The target is a GST N-terminal domain-containing protein from Vibrio rumoiensis.

Target sequence: MQQCLYRAHWFKEHQNLNNSHSKEIPMANAKTEGLALYHFETCPYCQKVRRTMSELGLDIELRETRQNPAFREEQLAGGGKGQVPCLRIEKNGTVTWMYESDAIIDYLKAL

Starting nanobody, numbered sequentially along the chain: DVQLVESGGGLVQPGGSLRLSCAASESISSKDVMAWYRQGPGEQRELVAVILGESNTVYADSVKGRFTISRDNAKNMVYLLMSNLRPEDTAVYYCNRLGRGPWGQGTQVTVSS

In silico complex, binder last:
């Protein structure tokens, strides 16, 4: 129950808060190499994960699935579910799709 | 529903070693993320080790270099080899499919002189 289901919405899907900036993730953080978070901005469980990233100083690529449906399709094809948040972990040539916000938070804290 | 049963805990002196075992009631997929958590007295449950796929591992800083997680999917087993144990490692240890399923009863590890 710690996931947001994909939704059509509130008719404000193109209204972005200017606080949500797409910026390139620095390659200097080896702990976050190969990580990408599949999320959408208004999902409360995604917000919880993003707050943890900020608190830990982790720069992880964000893949917004509502504004870019190709990311949702990638997540479905690879992970088998459309729920967010989902952390894609690429490590030593192997890709893992991790669901559940509390599980993701536990993982990030252990990095 | 996969049931996970932890075993191998016990009383050990500081500096000692234990190997914990986790038996799954059904086949564990190589795509399942397997993990060990622990919960000390009065503490929240915390993640200590993760195995991604066959051999990619991640450890909490407090156990790095002392604990080793491994898995044997043919036997439906996950292991935690714990060495150089310290009193602060005293906890109930739980095996879990990260992000899935209910918790088992765990296995008690007590490190005391």
């Amino acid at each position: 129950m710690q996931q947001c289901l994909y939704r059509a919405h509130w008719f404000k899907e193109h209204q972005n808060l200017n606080n949500s900036h797409s910026k390139e993730i620095p390659m200097a953080n080896a702990k976050t190499e190969g990580l990408a978070l599949y999320h959408f901005e208004t999902c409360p469980y995604c917000q919880k994960v993003r707050r943890t990233m900020s608190e830990l100083g982790l720069d992880i690529e964000l893949r917004e699935t509502r504004q870019n449906p190709a990311f949702r399709e990638e997540q479905l094809a690879g992970g088998g579910k459309g729920q967010v948040p989902c952390l894609r972990i690429e490590k030593n040539g192997t890709v893992t799709w991790m669901y559940e916000s509390d599980a993701i938070i536990d993982y990030l804290k252990a990095l | 529903d996969v049931q996970l049963v932890e075993s191998g805990g016990g009383l050990v002196q500081p500096g000692g070693s234990l190997r914990l075992s986790c038996a799954a009631s059904e086949s564990i997929s190589s795509k399942d993320v397997m993990a060990w958590y622990r919960q000390g007295p009065g503490e929240q449950r915390e993640l200590v080790a993760v195995i991604l796929g066959e051999s990619n591992t991640v450890y909490a800083d407090s156990v790095k270099g002392r604990f080793t997680i491994s898995r044997d999917n043919a036997k439906n087993m996950v292991y935690l080899l714990m060495s150089n144990l310290r009193p602060e490692d005293t906890a109930v240890y739980y095996c879990n499919r990260l992000g899935r399923g209910p918790w088992g009863q765990g296995t008690q590890v007590t490190v005391s002189s």

All structures and binding changes here are computer predictions, not laboratory measurements.

What does Y59F do to the starting design? The binder's Tyr59, in CDR2, only grazes the target's Ala110. Predicted binding is essentially unchanged. Phenylalanine grazes the same residue, so the hydroxyl seems to add little. The starting sequence remains the working design.

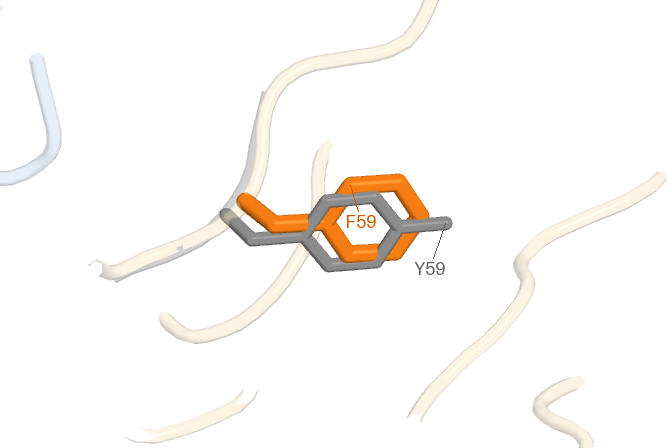
Y59F, with no target residue near enough to draw; close-ups show old side chains in gray, new ones in orange and target residues in blue. These views use one predicted model apiece and draw its polar contacts as dashes; a bond that most other predictions lack is treated as absent in the text.

How does L98F fare? The binder's Leu98, in CDR3, rests against the target's Met98 and Ala103. This mutant is expected to be a much weaker binder and is dropped. It has no reliable docked arrangement, perhaps because a rigid ring fits poorly here.

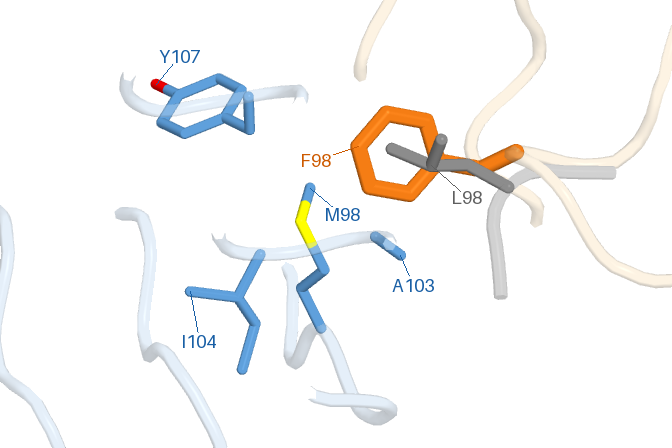
L98F beside the target's Met98, Ala103, Ile104 and Tyr107.

What about L98H, which puts a polar ring in place of the leucine touching the target's Met98 and Ala103? It is predicted to diminish binding sharply, so leucine stays. Again the complex cannot be modelled with confidence. Both rings fare badly despite their different polarity, which points to shape.

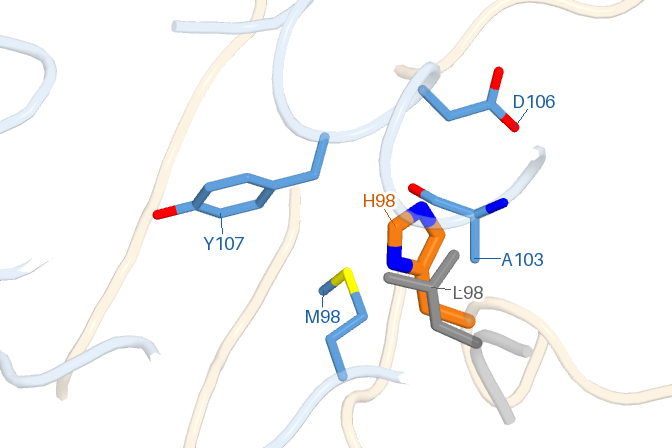
L98H with the target's Met98, Ala103, Asp106 and Tyr107.

What happens when L98M sets methionine against that same target pair, Met98 and Ala103? The replacement is predicted to boost binding and enters the working design. The new side chain touches the target's Met98, though no longer Ala103. Contacts alone do not explain the gain, but a flexible, unbranched chain may settle in more easily.

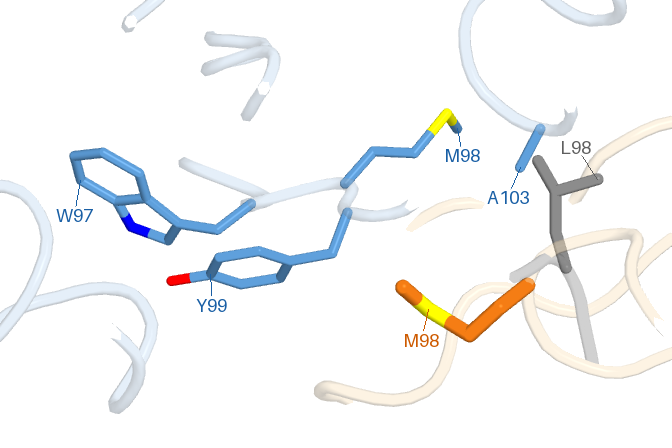
L98M near the target's Trp97, Met98, Tyr99 and Ala103.

What is the effect of N56P+R100K? The binder's Asn56, in CDR2, lies against the target's Lys91 and Asn92, hydrogen-bonding to the Lys91 backbone and to Asn92. Its Arg100, in CDR3, skims the target's Glu100 and Asp102. A far weaker binder is expected, and neither replacement is kept. Neither new residue holds a steady contact. Proline cannot reproduce the amide's hydrogen bonds, making it the likelier cause.

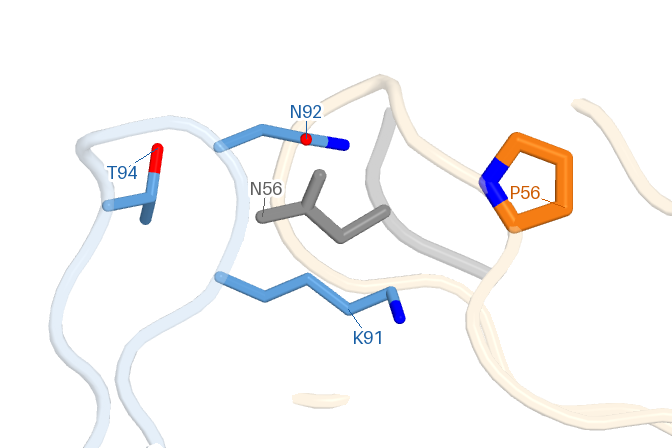
N56P beside the target's Lys91, Asn92 and Thr94.

How does V33F+V50P compare with the working design? The binder's Val33, in CDR1, touches the target's Met98, and its Val50, in CDR2, touches the target's Tyr107. The pair is predicted to diminish binding greatly and is discarded. Phe33 reaches the target's Thr96 as well as Met98, but Pro50 leaves Tyr107 and the binder's Asn56 loses both hydrogen bonds. Proline may distort the strand leading into CDR2.

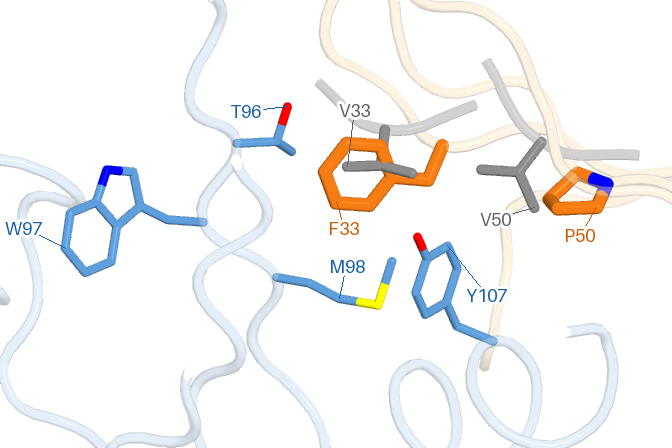
V33F+V50P with the target's Thr96, Trp97, Met98 and Tyr107.

What follows from K31S+L52I? The binder's Lys31, in CDR1, has no lasting contact, while its Leu52, in CDR2, sits against the target's Ile89, Thr96 and Tyr107. The mutant is expected to be a much weaker binder and is set aside. Ser31 gains a backbone hydrogen bond to the target's Thr96, but Ile52 loses touch with that residue. The binder's Asn56 also loses its hydrogen bonds, and its Val58 leaves the target's Tyr107. Isoleucine's branching near the backbone may shift CDR2.

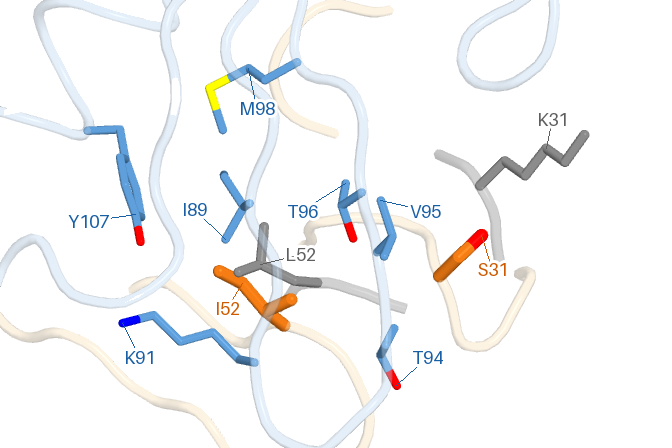
K31S+L52I among the target's Ile89, Lys91, Thr94, Thr96, Met98 and Tyr107.

What does V33F+N56D do? It replaces the valine on the target's Met98 and the asparagine bonded to the target's Lys91 and Asn92. Predicted binding falls steeply, and the working design stands. No dependable complex emerges. Aspartate cannot donate hydrogen bonds as asparagine does, though Phe33, now present in two poorly scoring mutants, could also be responsible.

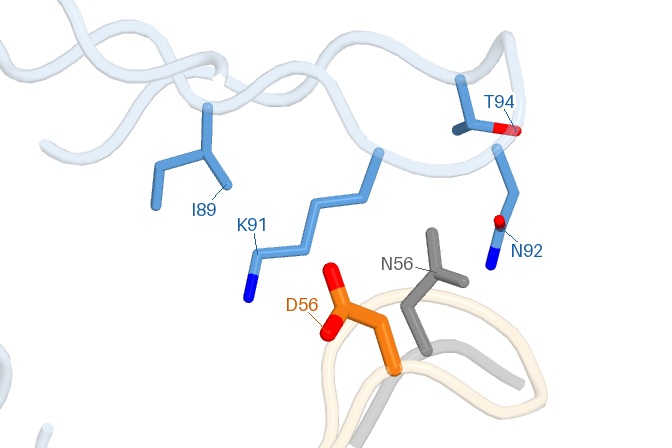
N56D with the target's Ile89, Lys91, Asn92 and Thr94.

How does the target respond to V50Y+T57Q? The binder's Val50 meets the target's Tyr107, and its Thr57, also in CDR2, brushes the target's Lys91. These replacements are predicted to diminish binding severely and are not adopted. The binding position becomes uncertain, possibly because tyrosine is too large for valine's space.

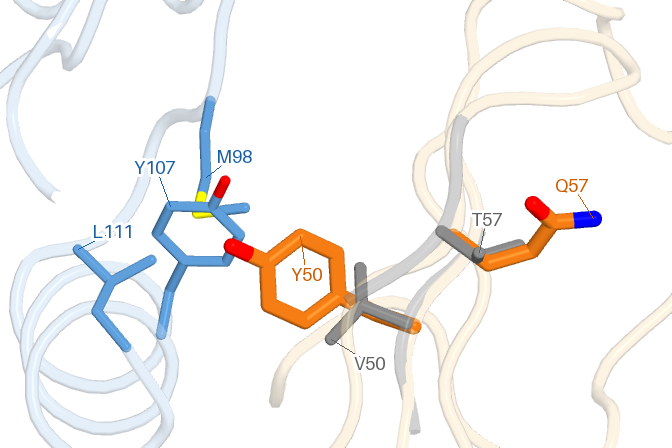
V50Y+T57Q overlaid on the earlier design's pose, with the target's Met98, Tyr107 and Leu111.

What about T57L alone, at the threonine that brushes the target's Lys91? A weaker binder is expected, so threonine stays. Leu57 makes no steady contact, and the binder's Val50 comes away from the target's Tyr107. The effect looks indirect: threonine may help CDR2 hold its shape.

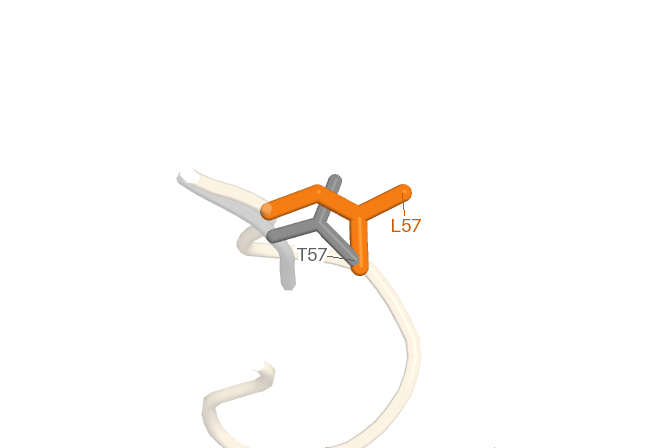
T57L, with no target residue close enough to appear.

What comes of V33M+G99R? The binder's Val33 lies on the target's Met98, and its Gly99, in CDR3, hardly reaches the target's Ala103. This mutant is expected to be a stronger binder and becomes the working design. Met33 covers the target's Thr96 and Met98, while Arg99 lies along the target's Asp102 and Asp106, forming a salt bridge with the latter. The binder's Val58 and Ala60 gain contacts with the target's Lys91 and Ala110, respectively, and its Asp61 pairs with the target's Lys31. Positive charge plausibly suits the acidic helix, but either replacement could contribute.

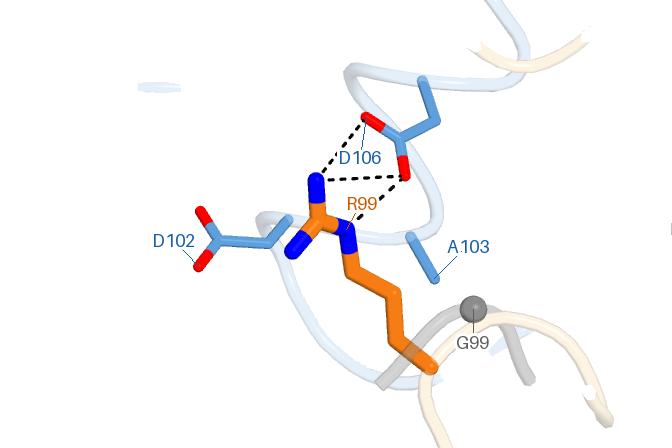
G99R beside the target's Asp102, Ala103 and Asp106.

Where does L52I+R99H lead? The binder's Leu52 now touches the target's Ile89 and Thr96, and its Arg99 contacts the target's Asp102 and Asp106. The combination is predicted to diminish binding greatly and is dropped. Ile52 adds contact with the target's Tyr107. His99 touches the target's Asp102 and Ala103 but trades the Asp106 salt bridge for a hydrogen bond, and the binder's Leu47 and Ala60 leave the target's Ala110. Shorter and mostly neutral, histidine is probably a poor substitute, though isoleucine may share the blame.

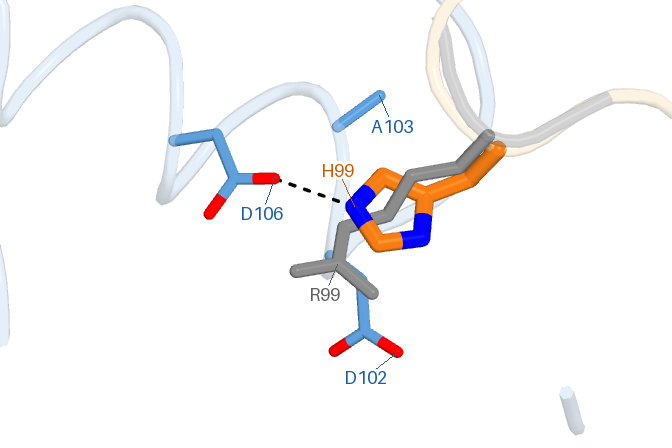
R99H with the target's Asp102, Ala103 and Asp106.

What does V50Q+L52I do to the patch where the binder's Val50 meets the target's Tyr107 and its Leu52 meets the target's Ile89 and Thr96? The mutant is expected to be a far weaker binder and is not kept. Its docking is unreliable. Burying a polar amide may be costly, and every mutant carrying Ile52 has fared badly.

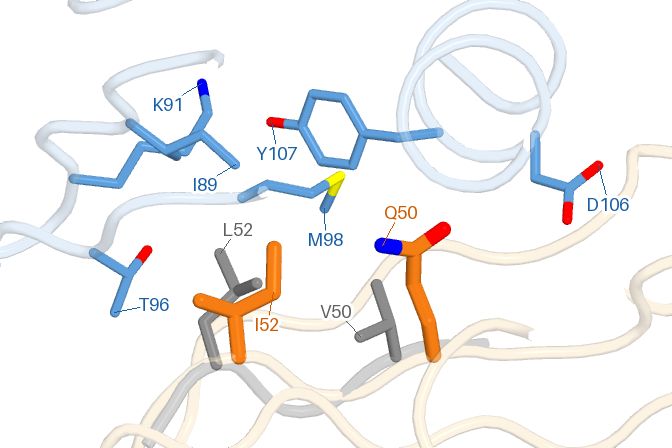
V50Q+L52I among the target's Ile89, Lys91, Thr96, Met98, Asp106 and Tyr107.

What if L52K alone replaces the leucine on the target's Ile89 and Thr96? Predicted binding drops sharply, and leucine is retained. No trustworthy arrangement is found. Lysine would bring charge into a largely nonpolar spot near the target's own Lys91, which is probably unfavorable.

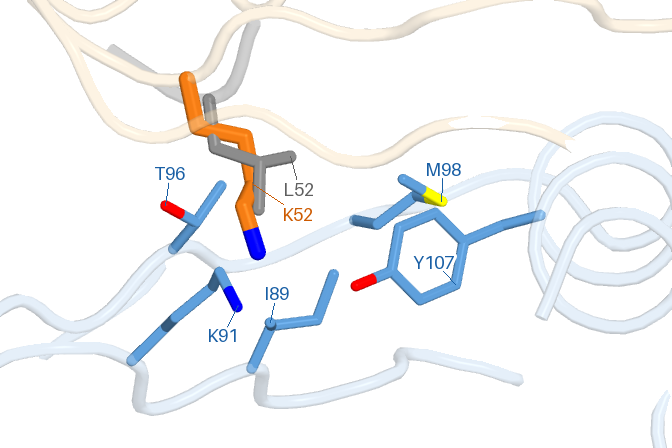
L52K overlaid on the earlier design's pose, with the target's Ile89, Lys91, Thr96, Met98 and Tyr107.

How does V58F+Y59T turn out? In CDR2, the binder's Val58 touches the target's Lys91 and Tyr107, and its Tyr59 grazes the target's Ala110. The pair is predicted to boost binding and joins the working design. Phe58 spreads over the target's Tyr107, Ala110 and Leu111, while Thr59 has no steady contact. The binder's Leu52 gains a backbone hydrogen bond to the target's Thr96, and its Asp61 exchanges the salt bridge for a backbone hydrogen bond to the target's Ala110. Better coverage of the hydrophobic helix end is the likely reason, although Phe58 is not tested alone.

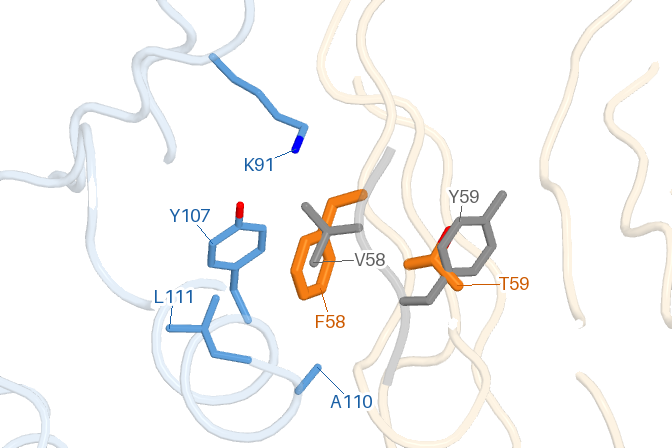
V58F+Y59T beside the target's Lys91, Tyr107, Ala110 and Leu111.

What results from L52F+F58S? The binder's Leu52 touches the target's Ile89 and Thr96, with a backbone bond to the latter, and its Phe58 covers the target's Tyr107, Ala110 and Leu111. A much weaker binder is expected, so both replacements are discarded. Phe52 keeps the packing but loses the hydrogen bond, and Ser58 scarcely reaches Tyr107. Uncovering the hydrophobic patch probably accounts for much of the loss.

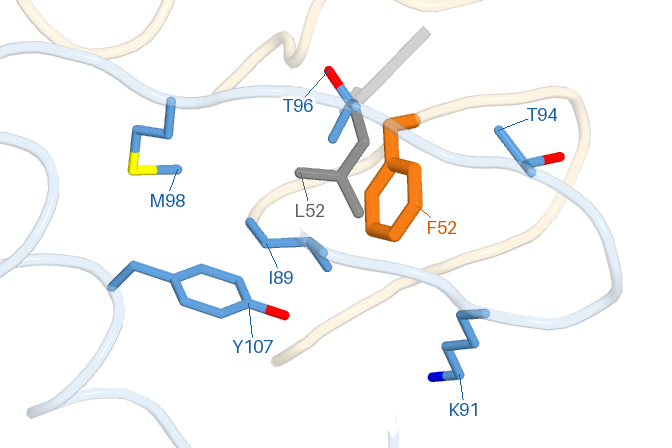
L52F among the target's Ile89, Lys91, Thr94, Thr96, Met98 and Tyr107.

What about V50A+R99M? The binder's Val50 touches the target's Tyr107, while its Arg99 lies on the target's Asp102 and Ala103 and pairs with Asp106. This is predicted to diminish binding, and the working design is unchanged. Neither new residue keeps a steady contact, and the binder's Asn56 loses its bond to the target's Asn92. Alanine is presumably too short, and methionine has no charge for a salt bridge.

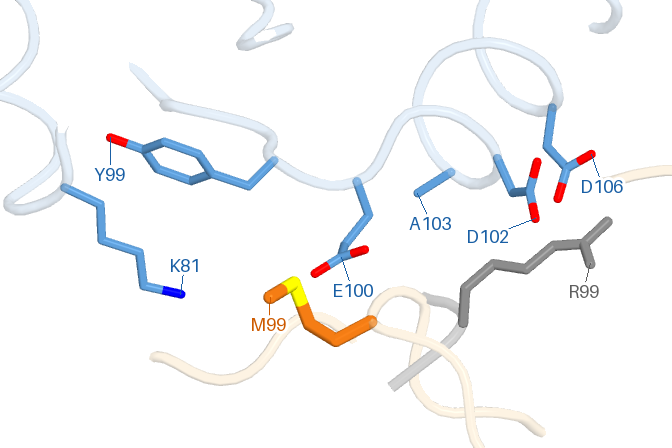
R99M near the target's Lys81, Tyr99, Glu100, Asp102, Ala103 and Asp106.

How does V50L+N56R fare? It replaces the valine on the target's Tyr107 and the asparagine bonded to the target's Lys91 and Asn92. The mutant is expected to be a far weaker binder and is dropped. It cannot be placed confidently on the target. Leucine may crowd the interface, or arginine may be too long and be repelled by Lys91.

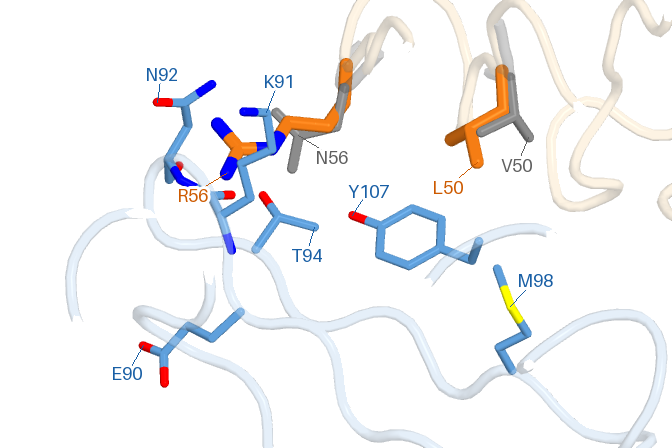
V50L+N56R overlaid on the earlier design's pose, with the target's Glu90, Lys91, Asn92, Thr94, Met98 and Tyr107.

The best design overall carries V33M+V58F+Y59T+L98M+G99R. It has a confidently modelled interface and is expected to be a much stronger binder than the start.

Final sequence: DVQLVESGGGLVQPGGSLRLSCAASESISSKDMMAWYRQGPGEQRELVAVILGESNTFTADSVKGRFTISRDNAKNMVYLLMSNLRPEDTAVYYCNRMRRGPWGQGTQVTVSS

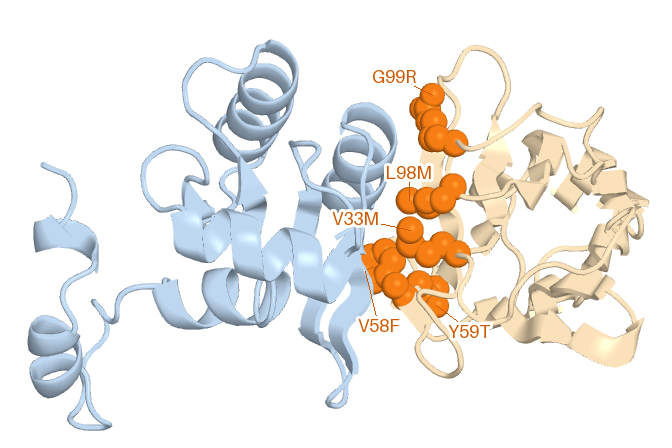
The final complex, with the target in pale blue, the binder in pale orange and side chains that differ from the start as orange spheres.

Against this target, the predictions favor well-fitted nonpolar side chains flanked by specific polar contacts. On the target's strands, they favor flexible methionines at binder positions 33 and 98 against Met98, and leucine at 52 against Ile89 and Thr96. On its helix, they favor compact valine at 50 against Tyr107 and phenylalanine at 58 across Tyr107, Ala110 and Leu111, supported by the framework's Leu47, Ala60 and Asp61. At the edges, the binder's Arg99 and Tyr37 engage the target's Asp106, and its Asn56 bonds to the target's Lys91 and Asn92.

In the binder, the predictions disfavor rings at 98, lysine at 52 and leucine at 57. Mutants that otherwise disturb Val50, Leu52, Asn56, Phe58 or Arg99 are also expected to be weaker binders, though that evidence comes from paired replacements.